# Substitutions in a nanobody against a putative cold-shock DNA-binding protein

Target, a putative cold-shock DNA-binding protein: MFRLNADQGLKGLFIYTIFYFFMATGKVKWFNTQKGFGFIVQEDNKDLFVHFKDVLGGIESLKENDIVEFEVAEGRKGLQAVNVKKV

Starting nanobody, numbered sequentially along the chain: EVQLVESGGGLVQPGGSLRLSCAASGYNFDVKYMSWVRQAPGKGLEWVATILPNGGKIDYVDSVQGRFTISRDNAKKSLYLQMNSLRAEDTAVYYCARVLKGRSLRLVKITKRGQGTLVTVSS

Backbone model:
């Protein structure tokens, strides 16, 4: 992962950084609105867990085959998708 | 192994047209933003166009707006660039790129690109 830093001529102390955010993408494999979770198929075809609390727009906003953007975060049972939204 | 293979480049006169193709394999093409980028002789990479995974939104660099059309066929795992009204300044190696999108379709991070296909626009 490559970052751009707007840091020139400063001492050895970096107090200012320009940060570019790039979201992951995937496709909703399924989402169970009654149980409140589902899975996203990633670019490497691996499944990634998503909980409804992490879906922007709420529990009914995702359905099978929707293309979504998200961040990957560490959850209690491993990696999961957060800040999930349809594109 | 992820592969992106461009084709369709060649020599064309100013005002002419070319259609570039890119065949993708080794990853889930359907969920990725794709871009065309180009490199003119002796210059750095220039972003040309980006298309959403489902094809719903597209953006172009201003210099090609109205002349170039990016498209994709997810069933064929292919990306295309139709180039019309070609100009000498369009001369470059054109690369198909798998990208991450930033804040806009104009801001992308290349995660894979092909070998490129040369487009020469000359009398």
């Amino acid at each position: 992962m490559f970052r751009l830093n707007a840091d020139q001529g400063l001492k050895g102390l970096f107090i200012y950084t320009i940060f570019y955010f790039f979201m992951a993408t995937g496709k909703v494999k399924w989402f169970n609105t009654q149980k409140g979770f589902g899975f996203i198929v990633q670019e490497d075809n691996k499944d990634l867990f998503v909980h409804f609390k992490d879906v922007l727009g709420g529990i009914e906003s995702l359905k099978e085959n929707d293309i979504v953007e998200f961040e990957v975060a560490e959850g209690r049972k491993g990696l999961q998708a957060v800040n999930v939204k349809k594109v | 192994e992820v592969q992106l293979v461009e084709s369709g480049g060649g020599l064309v006169q100013p005002g002419g047209s070319l259609r570039l193709s890119c065949a993708a394999s080794g990853y889930n093409f359907d969920v990725k933003y794709m871009s065309w980028v180009r490199q003119a002789p002796g210059k750095g990479l220039e972003w040309v166009a980006t298309i959403l995974p489902n094809g719903g939104k597209i953006d172009y660099v201003d210099s090609v707006q109205g002349r170039f059309t990016i498209s994709r066929d997810n069933a064929k795992k292919s990306l295309y660039l139709q180039m019309n009204s070609l100009r000498a300044e369009d001369t470059a190696v054109y690369y198909c790129a798998r990208v991450l999108k930033g804040r806009s379709l104009r801001l992308v991070k290349i995660t894979k690109r092909g070998q490129g296909t040369l487009v020469t626009v000359s009398s």

All structures and binding effects described here come from computation, not experiment.

(1) N28R comes out far ahead of the starting design in the prediction and becomes the baseline. In CDR1, asparagine hydrogen-bonds to the backbone of target Q42. Arginine gives that up but keeps a backbone hydrogen bond with target E43, reaches target V41 and hydrogen-bonds to target N45. Binder K101 also gains a backbone bond with target M23. The longer reach appears to outweigh the like charge of nearby target K27.

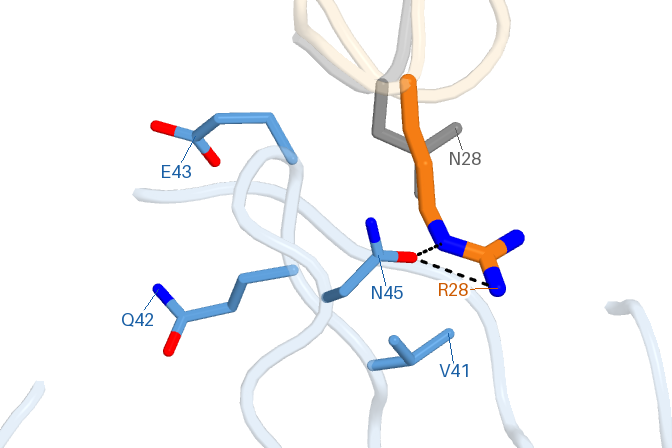
N28R beside target V41, Q42, E43 and N45, with the old side chain gray, the new one orange and target residues blue. The close-ups each come from a single predicted structure, whose polar contacts are dashed; the text goes by what most predictions agree on, which may be fewer bonds.

(2) D30E+V31W+R103V raises computed binding, and all three substitutions are carried forward. In CDR1, W31 keeps valine's backbone hydrogen bond to target T25 and its packing against target G26, K27 and E43, while the larger ring extends to V41, Q42 and I67. Binder position 30 loses its salt bridge to target K27, and position 103 still only grazes target F21. The pose shifts, bringing binder L52 and P53 against target V87. Tryptophan's broad surface is a plausible source of the gain, though this mutant does not isolate it.

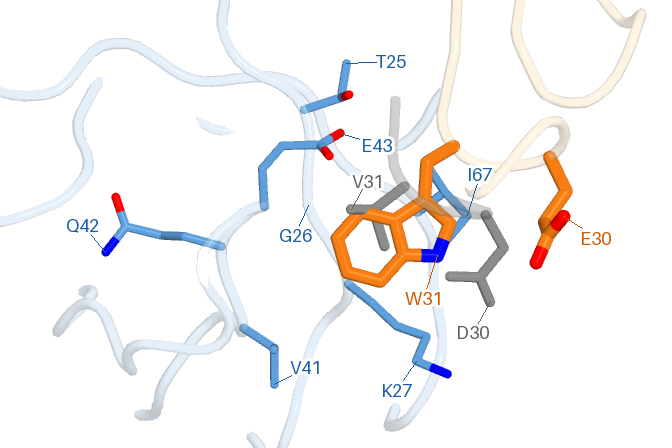
V31W and D30E with target T25, G26, K27, V41, Q42, E43 and I67.

(3) Y33H weakens predicted binding. The CDR1 tyrosine rests against target T25 and hydrogen-bonds to target E69, whereas histidine hardly reaches either, probably because it is shorter. Binder K57 also ends up near the like charge of target K85.

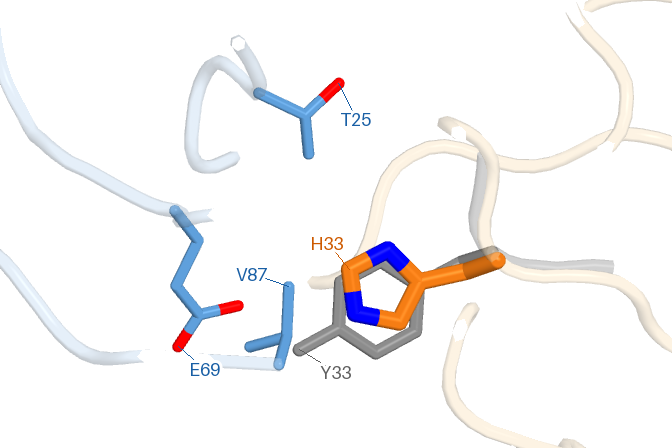
Y33H with target T25, E69 and V87.

(4) R28H+Y33K+L107Y is much less likely to bind, by the model, and yields no reliable complex. It replaces the CDR1 side chains that hydrogen-bond to target E43, N45 and E69, along with a CDR3 leucine lying against target Y20. Losing those polar contacts could explain the drop, but the individual effects cannot be separated.

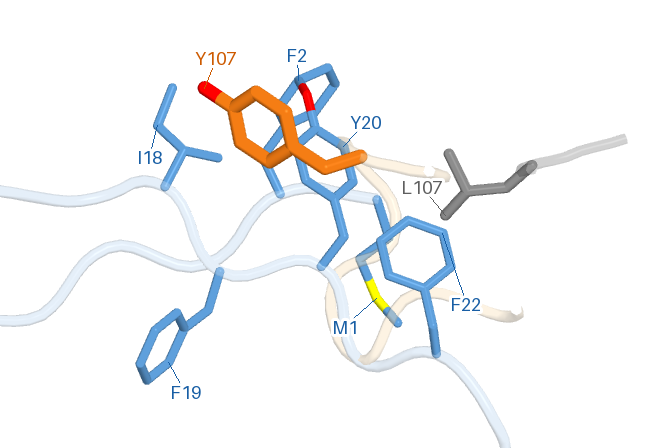
L107Y with target I18, F19, Y20 and F22.

(5) G102P is predicted to be severely damaging. The CDR3 glycine only brushes target F21, F22 and M23, and the mutant cannot be placed with confidence. Proline restricts the backbone, so it may prevent the loop shape that lets neighboring binder K101 bond with target M23.

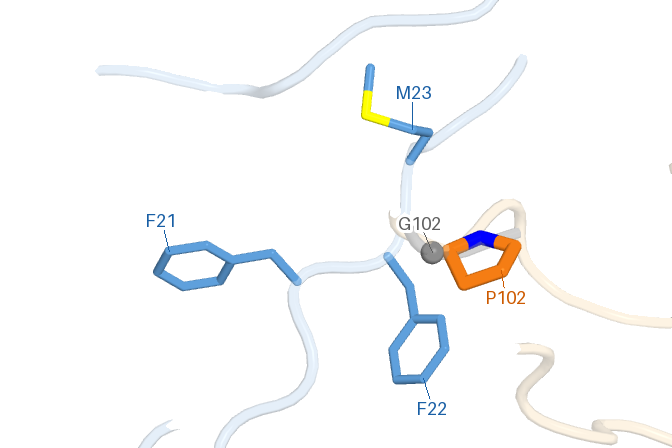
G102P with target F21, F22 and M23.

(6) K101N sends computed binding sharply down. The CDR3 lysine forms a salt bridge with target E69 and a backbone hydrogen bond with target M23. Asparagine makes neither and merely skims target F22. The pose shifts, and binder W31 loses its backbone bond to target T25. A long, positive side chain here seems to help hold both loops in position.

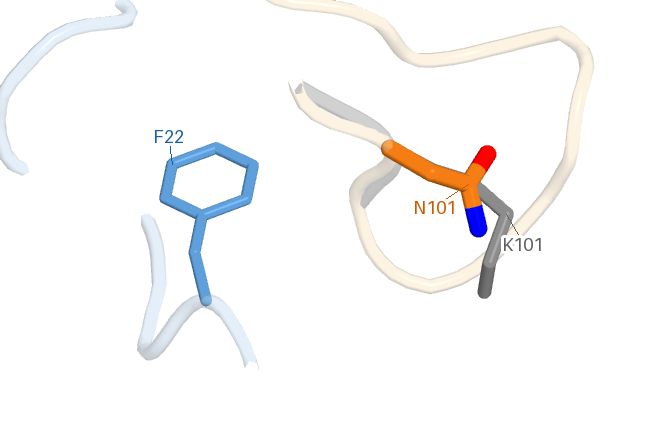
K101N with target F22.

(7) L107N is predicted to be tolerated, with little change either way, and the baseline keeps leucine. Packing against target Y20 gives way to a glancing contact with target F22, which suggests that this hydrophobic contact contributes little.

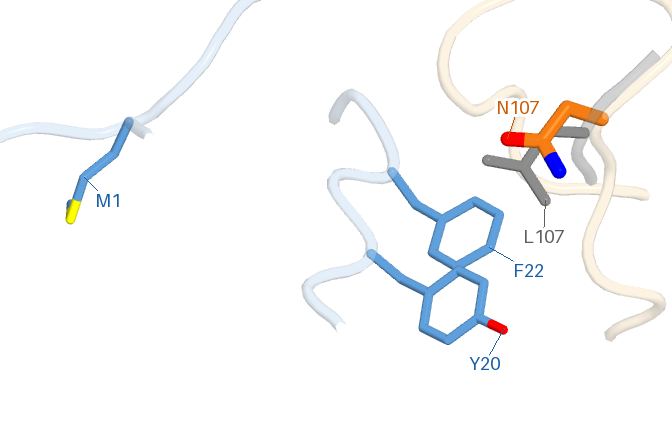
L107N with target M1, Y20 and F22.

(8) L52Y strengthens predicted binding and joins the baseline. In CDR2, tyrosine preserves leucine's packing against target V87 and adds a hydrogen bond to target K85, while binder Y33 also settles against V87. A ring tipped with a hydroxyl appears to suit the target's C-terminal end, where nonpolar and polar groups lie close together.

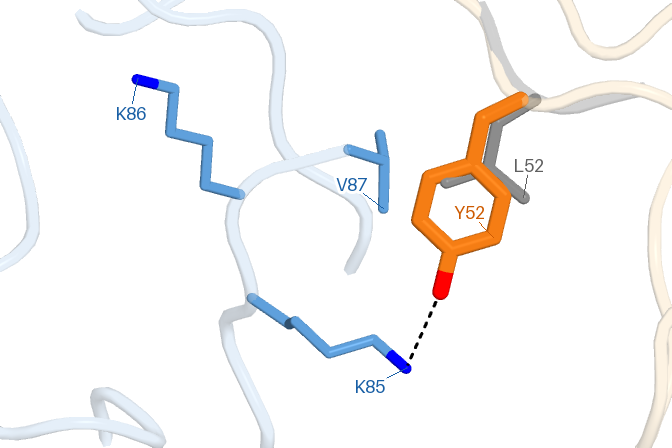
L52Y with target K85, K86 and V87.

(9) P53D+L100V+K109R falls far behind in the prediction, with no dependable pose. In the baseline, binder P53 lies against target I67 and V87, and binder L100 and K109 both contact target F22. Placing a charged aspartate on a nonpolar patch is a likely cost, although the substitutions around F22 may also contribute.

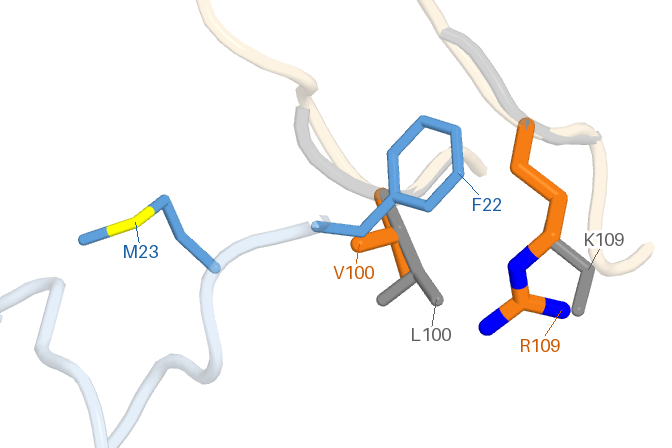
K109R and L100V with target F22 and M23.

(10) W31I+Y52M+K101R lowers computed binding. Isoleucine loses tryptophan's contacts with target K27, V41 and I67. Methionine stays against target V87 but lacks the hydrogen bond to target K85. Arginine retains lysine's bonds to target M23 and E69, yet brings its positive charge close to K85. Binder N54 also loses a backbone bond with V87. Any of these changes could play a part.

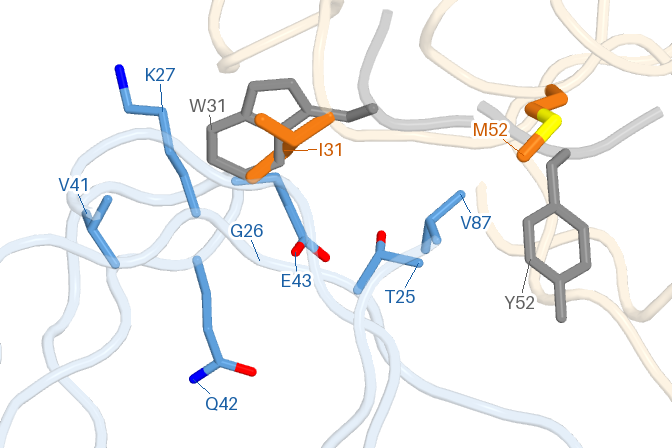
W31I and Y52M with target T25, G26, K27, V41, Q42, E43 and V87.

(11) W31V+K32A+G102V makes predicted binding much weaker, and the model finds no convincing arrangement. The mutant shrinks the broad CDR1 ring, removes the binder lysine that pairs with target E43, and puts a branched residue in place of the flexible CDR3 glycine. Each is a plausible liability, but their shares are unknown.

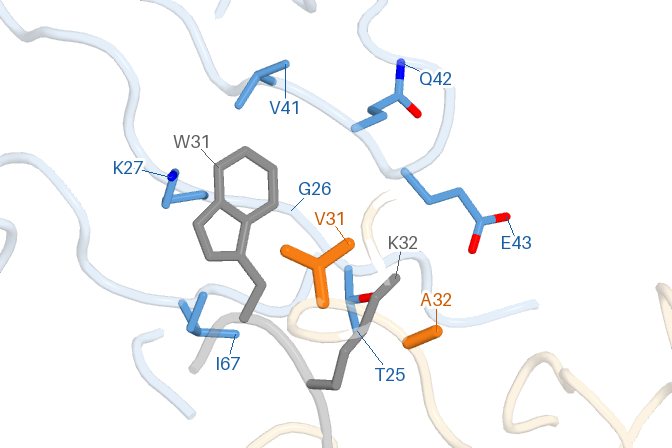
W31V and K32A with target T25, G26, K27, V41, Q42, E43 and I67.

(12) Y52L+L100Q+V108P is predicted to be highly damaging. Returning to leucine at binder position 52 removes the hydrogen bond to target K85. Binder Q100 still lies against target F22 and P108 remains at its fringe, while binder Y33 leaves target V87 and binder L107 leaves target Y20. The loss exceeds the earlier gain from L52Y, so a polar glutamine on the F22 ring or a proline constraining CDR3 may add to it.

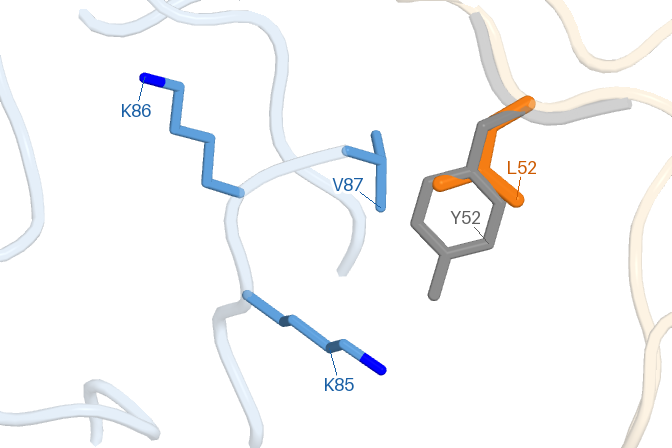
Y52L with target K85, K86 and V87.

(13) W31I alone comes out far behind in the prediction. The backbone bond to target T25 survives, but tryptophan's wide packing surface dwindles to target E43. Binder R28 and Y52 also lose their hydrogen bonds to target E43 and K85, respectively. The large ring therefore seems to seat neighboring contacts as well as make its own. The contacts do not clearly explain why mutant 10, which includes this substitution, suffers less.

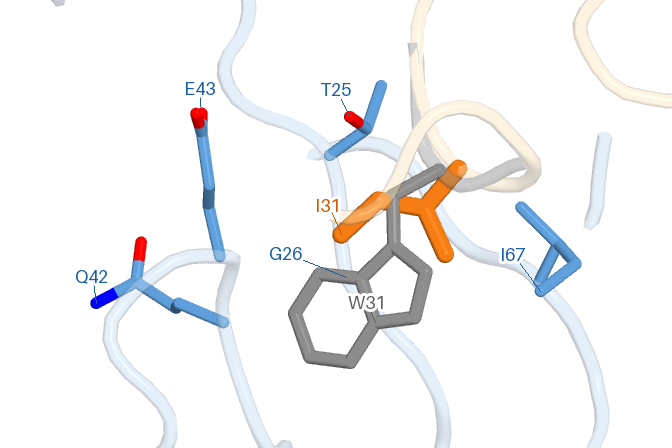
W31I with target T25, G26, Q42, E43 and I67.

(14) L107F leaves computed binding about level and is not adopted. Phenylalanine leans on target F22, whereas leucine leans on target Y20. Taken with L107N, this points to a permissive CDR3 position that accepts polar or aromatic side chains without benefiting from either.

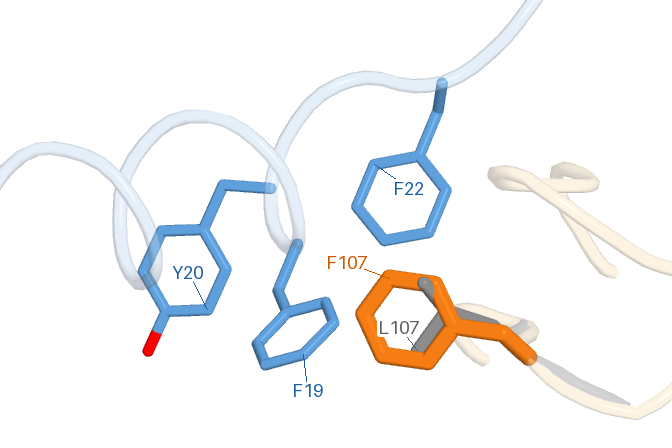
L107F with target F19, Y20 and F22.

(15) Y33K+Y52Q+L107Y is far less likely to bind, by the model, and its placement is uncertain. It removes the binder tyrosines that contact target V87 and hydrogen-bond to target E69 and K85. Since position 107 tolerates other substitutions, the lost rings are the likelier cause, though L107Y is not tested alone.

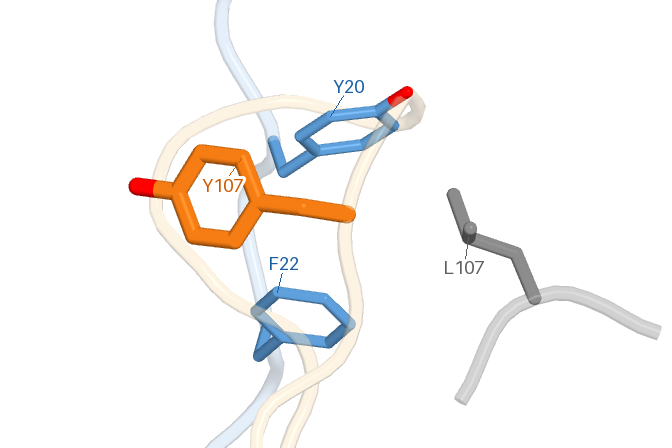
L107Y with target Y20 and F22.

(16) W31Y causes a large fall in computed binding. Tyrosine keeps the backbone bond to target T25 and still meets target G26, K27, E43 and I67, but it misses V41 and Q42. Binder R28 rearranges against E43 and loses its hydrogen bond to target N45. An aromatic ring alone is apparently insufficient, and the site seems to favor the size and shape of tryptophan's fused rings.

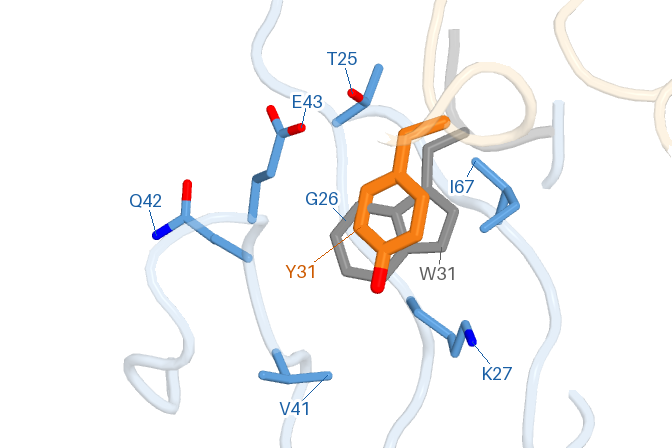
W31Y with target T25, G26, K27, V41, Q42, E43 and I67.

(17) Y52F+G102D+V108I gives much weaker predicted binding and no trustworthy structure of the complex. Phenylalanine lacks the hydroxyl available for bonding to target K85, and aspartate adds bulk and charge where glycine sits beside the nonpolar target F21, F22 and M23. Binder V108 has only marginal contact in the baseline. The result fits a need for glycine at position 102 without isolating it.

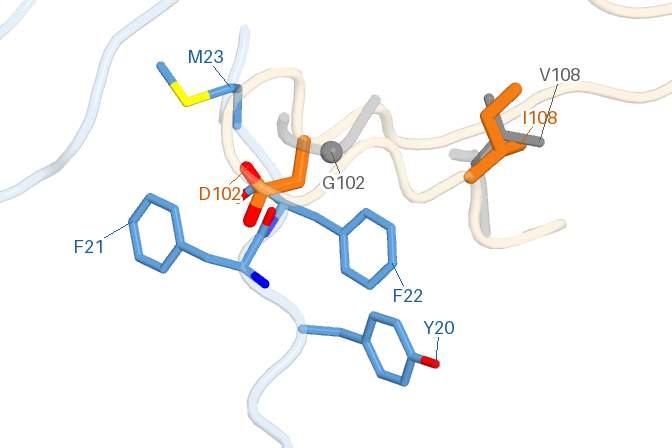
G102D and V108I with target Y20, F21, F22 and M23.

(18) K109W comes out behind in the prediction. Tryptophan keeps the CDR3 lysine's contact with target F22 and adds target F14 and I18, while binder L107 moves from target Y20 to F22. The contacts do not account for the decline, and the added hydrophobic packing brings no net benefit.

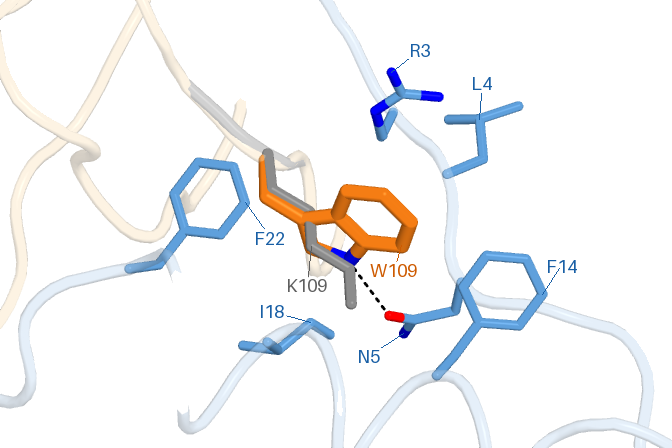
K109W with target F14, I18 and F22.

The best design overall is mutant 8, which carries N28R+D30E+V31W+L52Y+R103V and is predicted to bind far better than the start, with a confidently modelled interface.

Its sequence: EVQLVESGGGLVQPGGSLRLSCAASGYRFEWKYMSWVRQAPGKGLEWVATIYPNGGKIDYVDSVQGRFTISRDNAKKSLYLQMNSLRAEDTAVYYCARVLKGVSLRLVKITKRGQGTLVTVSS

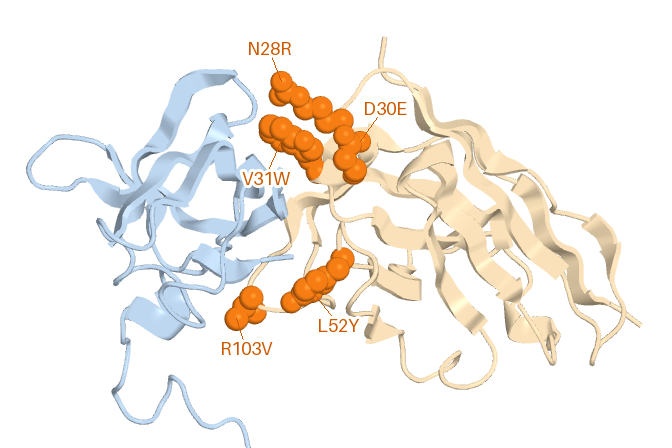
The whole final complex, with the target pale blue, the binder pale orange and side chains that differ from the start as orange spheres.

Against this target, the predictions favor a CDR1 built around tryptophan at position 31, covering the target surface formed by G26, K27, V41, Q42, E43 and I67. Beside it, they favor a long hydrogen-bonding arginine at 28 for target E43 and N45, and tyrosine at 33 for target T25 and E69. Binder K32 supplies a salt bridge to E43, although its value is not tested separately. In CDR2, tyrosine at 52 is preferred for combining packing against target V87 with a hydrogen bond to target K85, and binder P53 and N54 also engage V87. In CDR3, the predictions favor lysine at 101 to pair with target E69 and glycine at 102, with binder L100 and K109 resting against target F22. Position 107 has room for variation.

The predictions disfavor smaller side chains at binder position 31, even tyrosine, as well as histidine at 33, asparagine at 101, proline at 102 and tryptophan at 109. Charged or polar replacements at 53, 100 and 102, which face nonpolar target residues, also look unfavorable, though that evidence comes only from combined substitutions.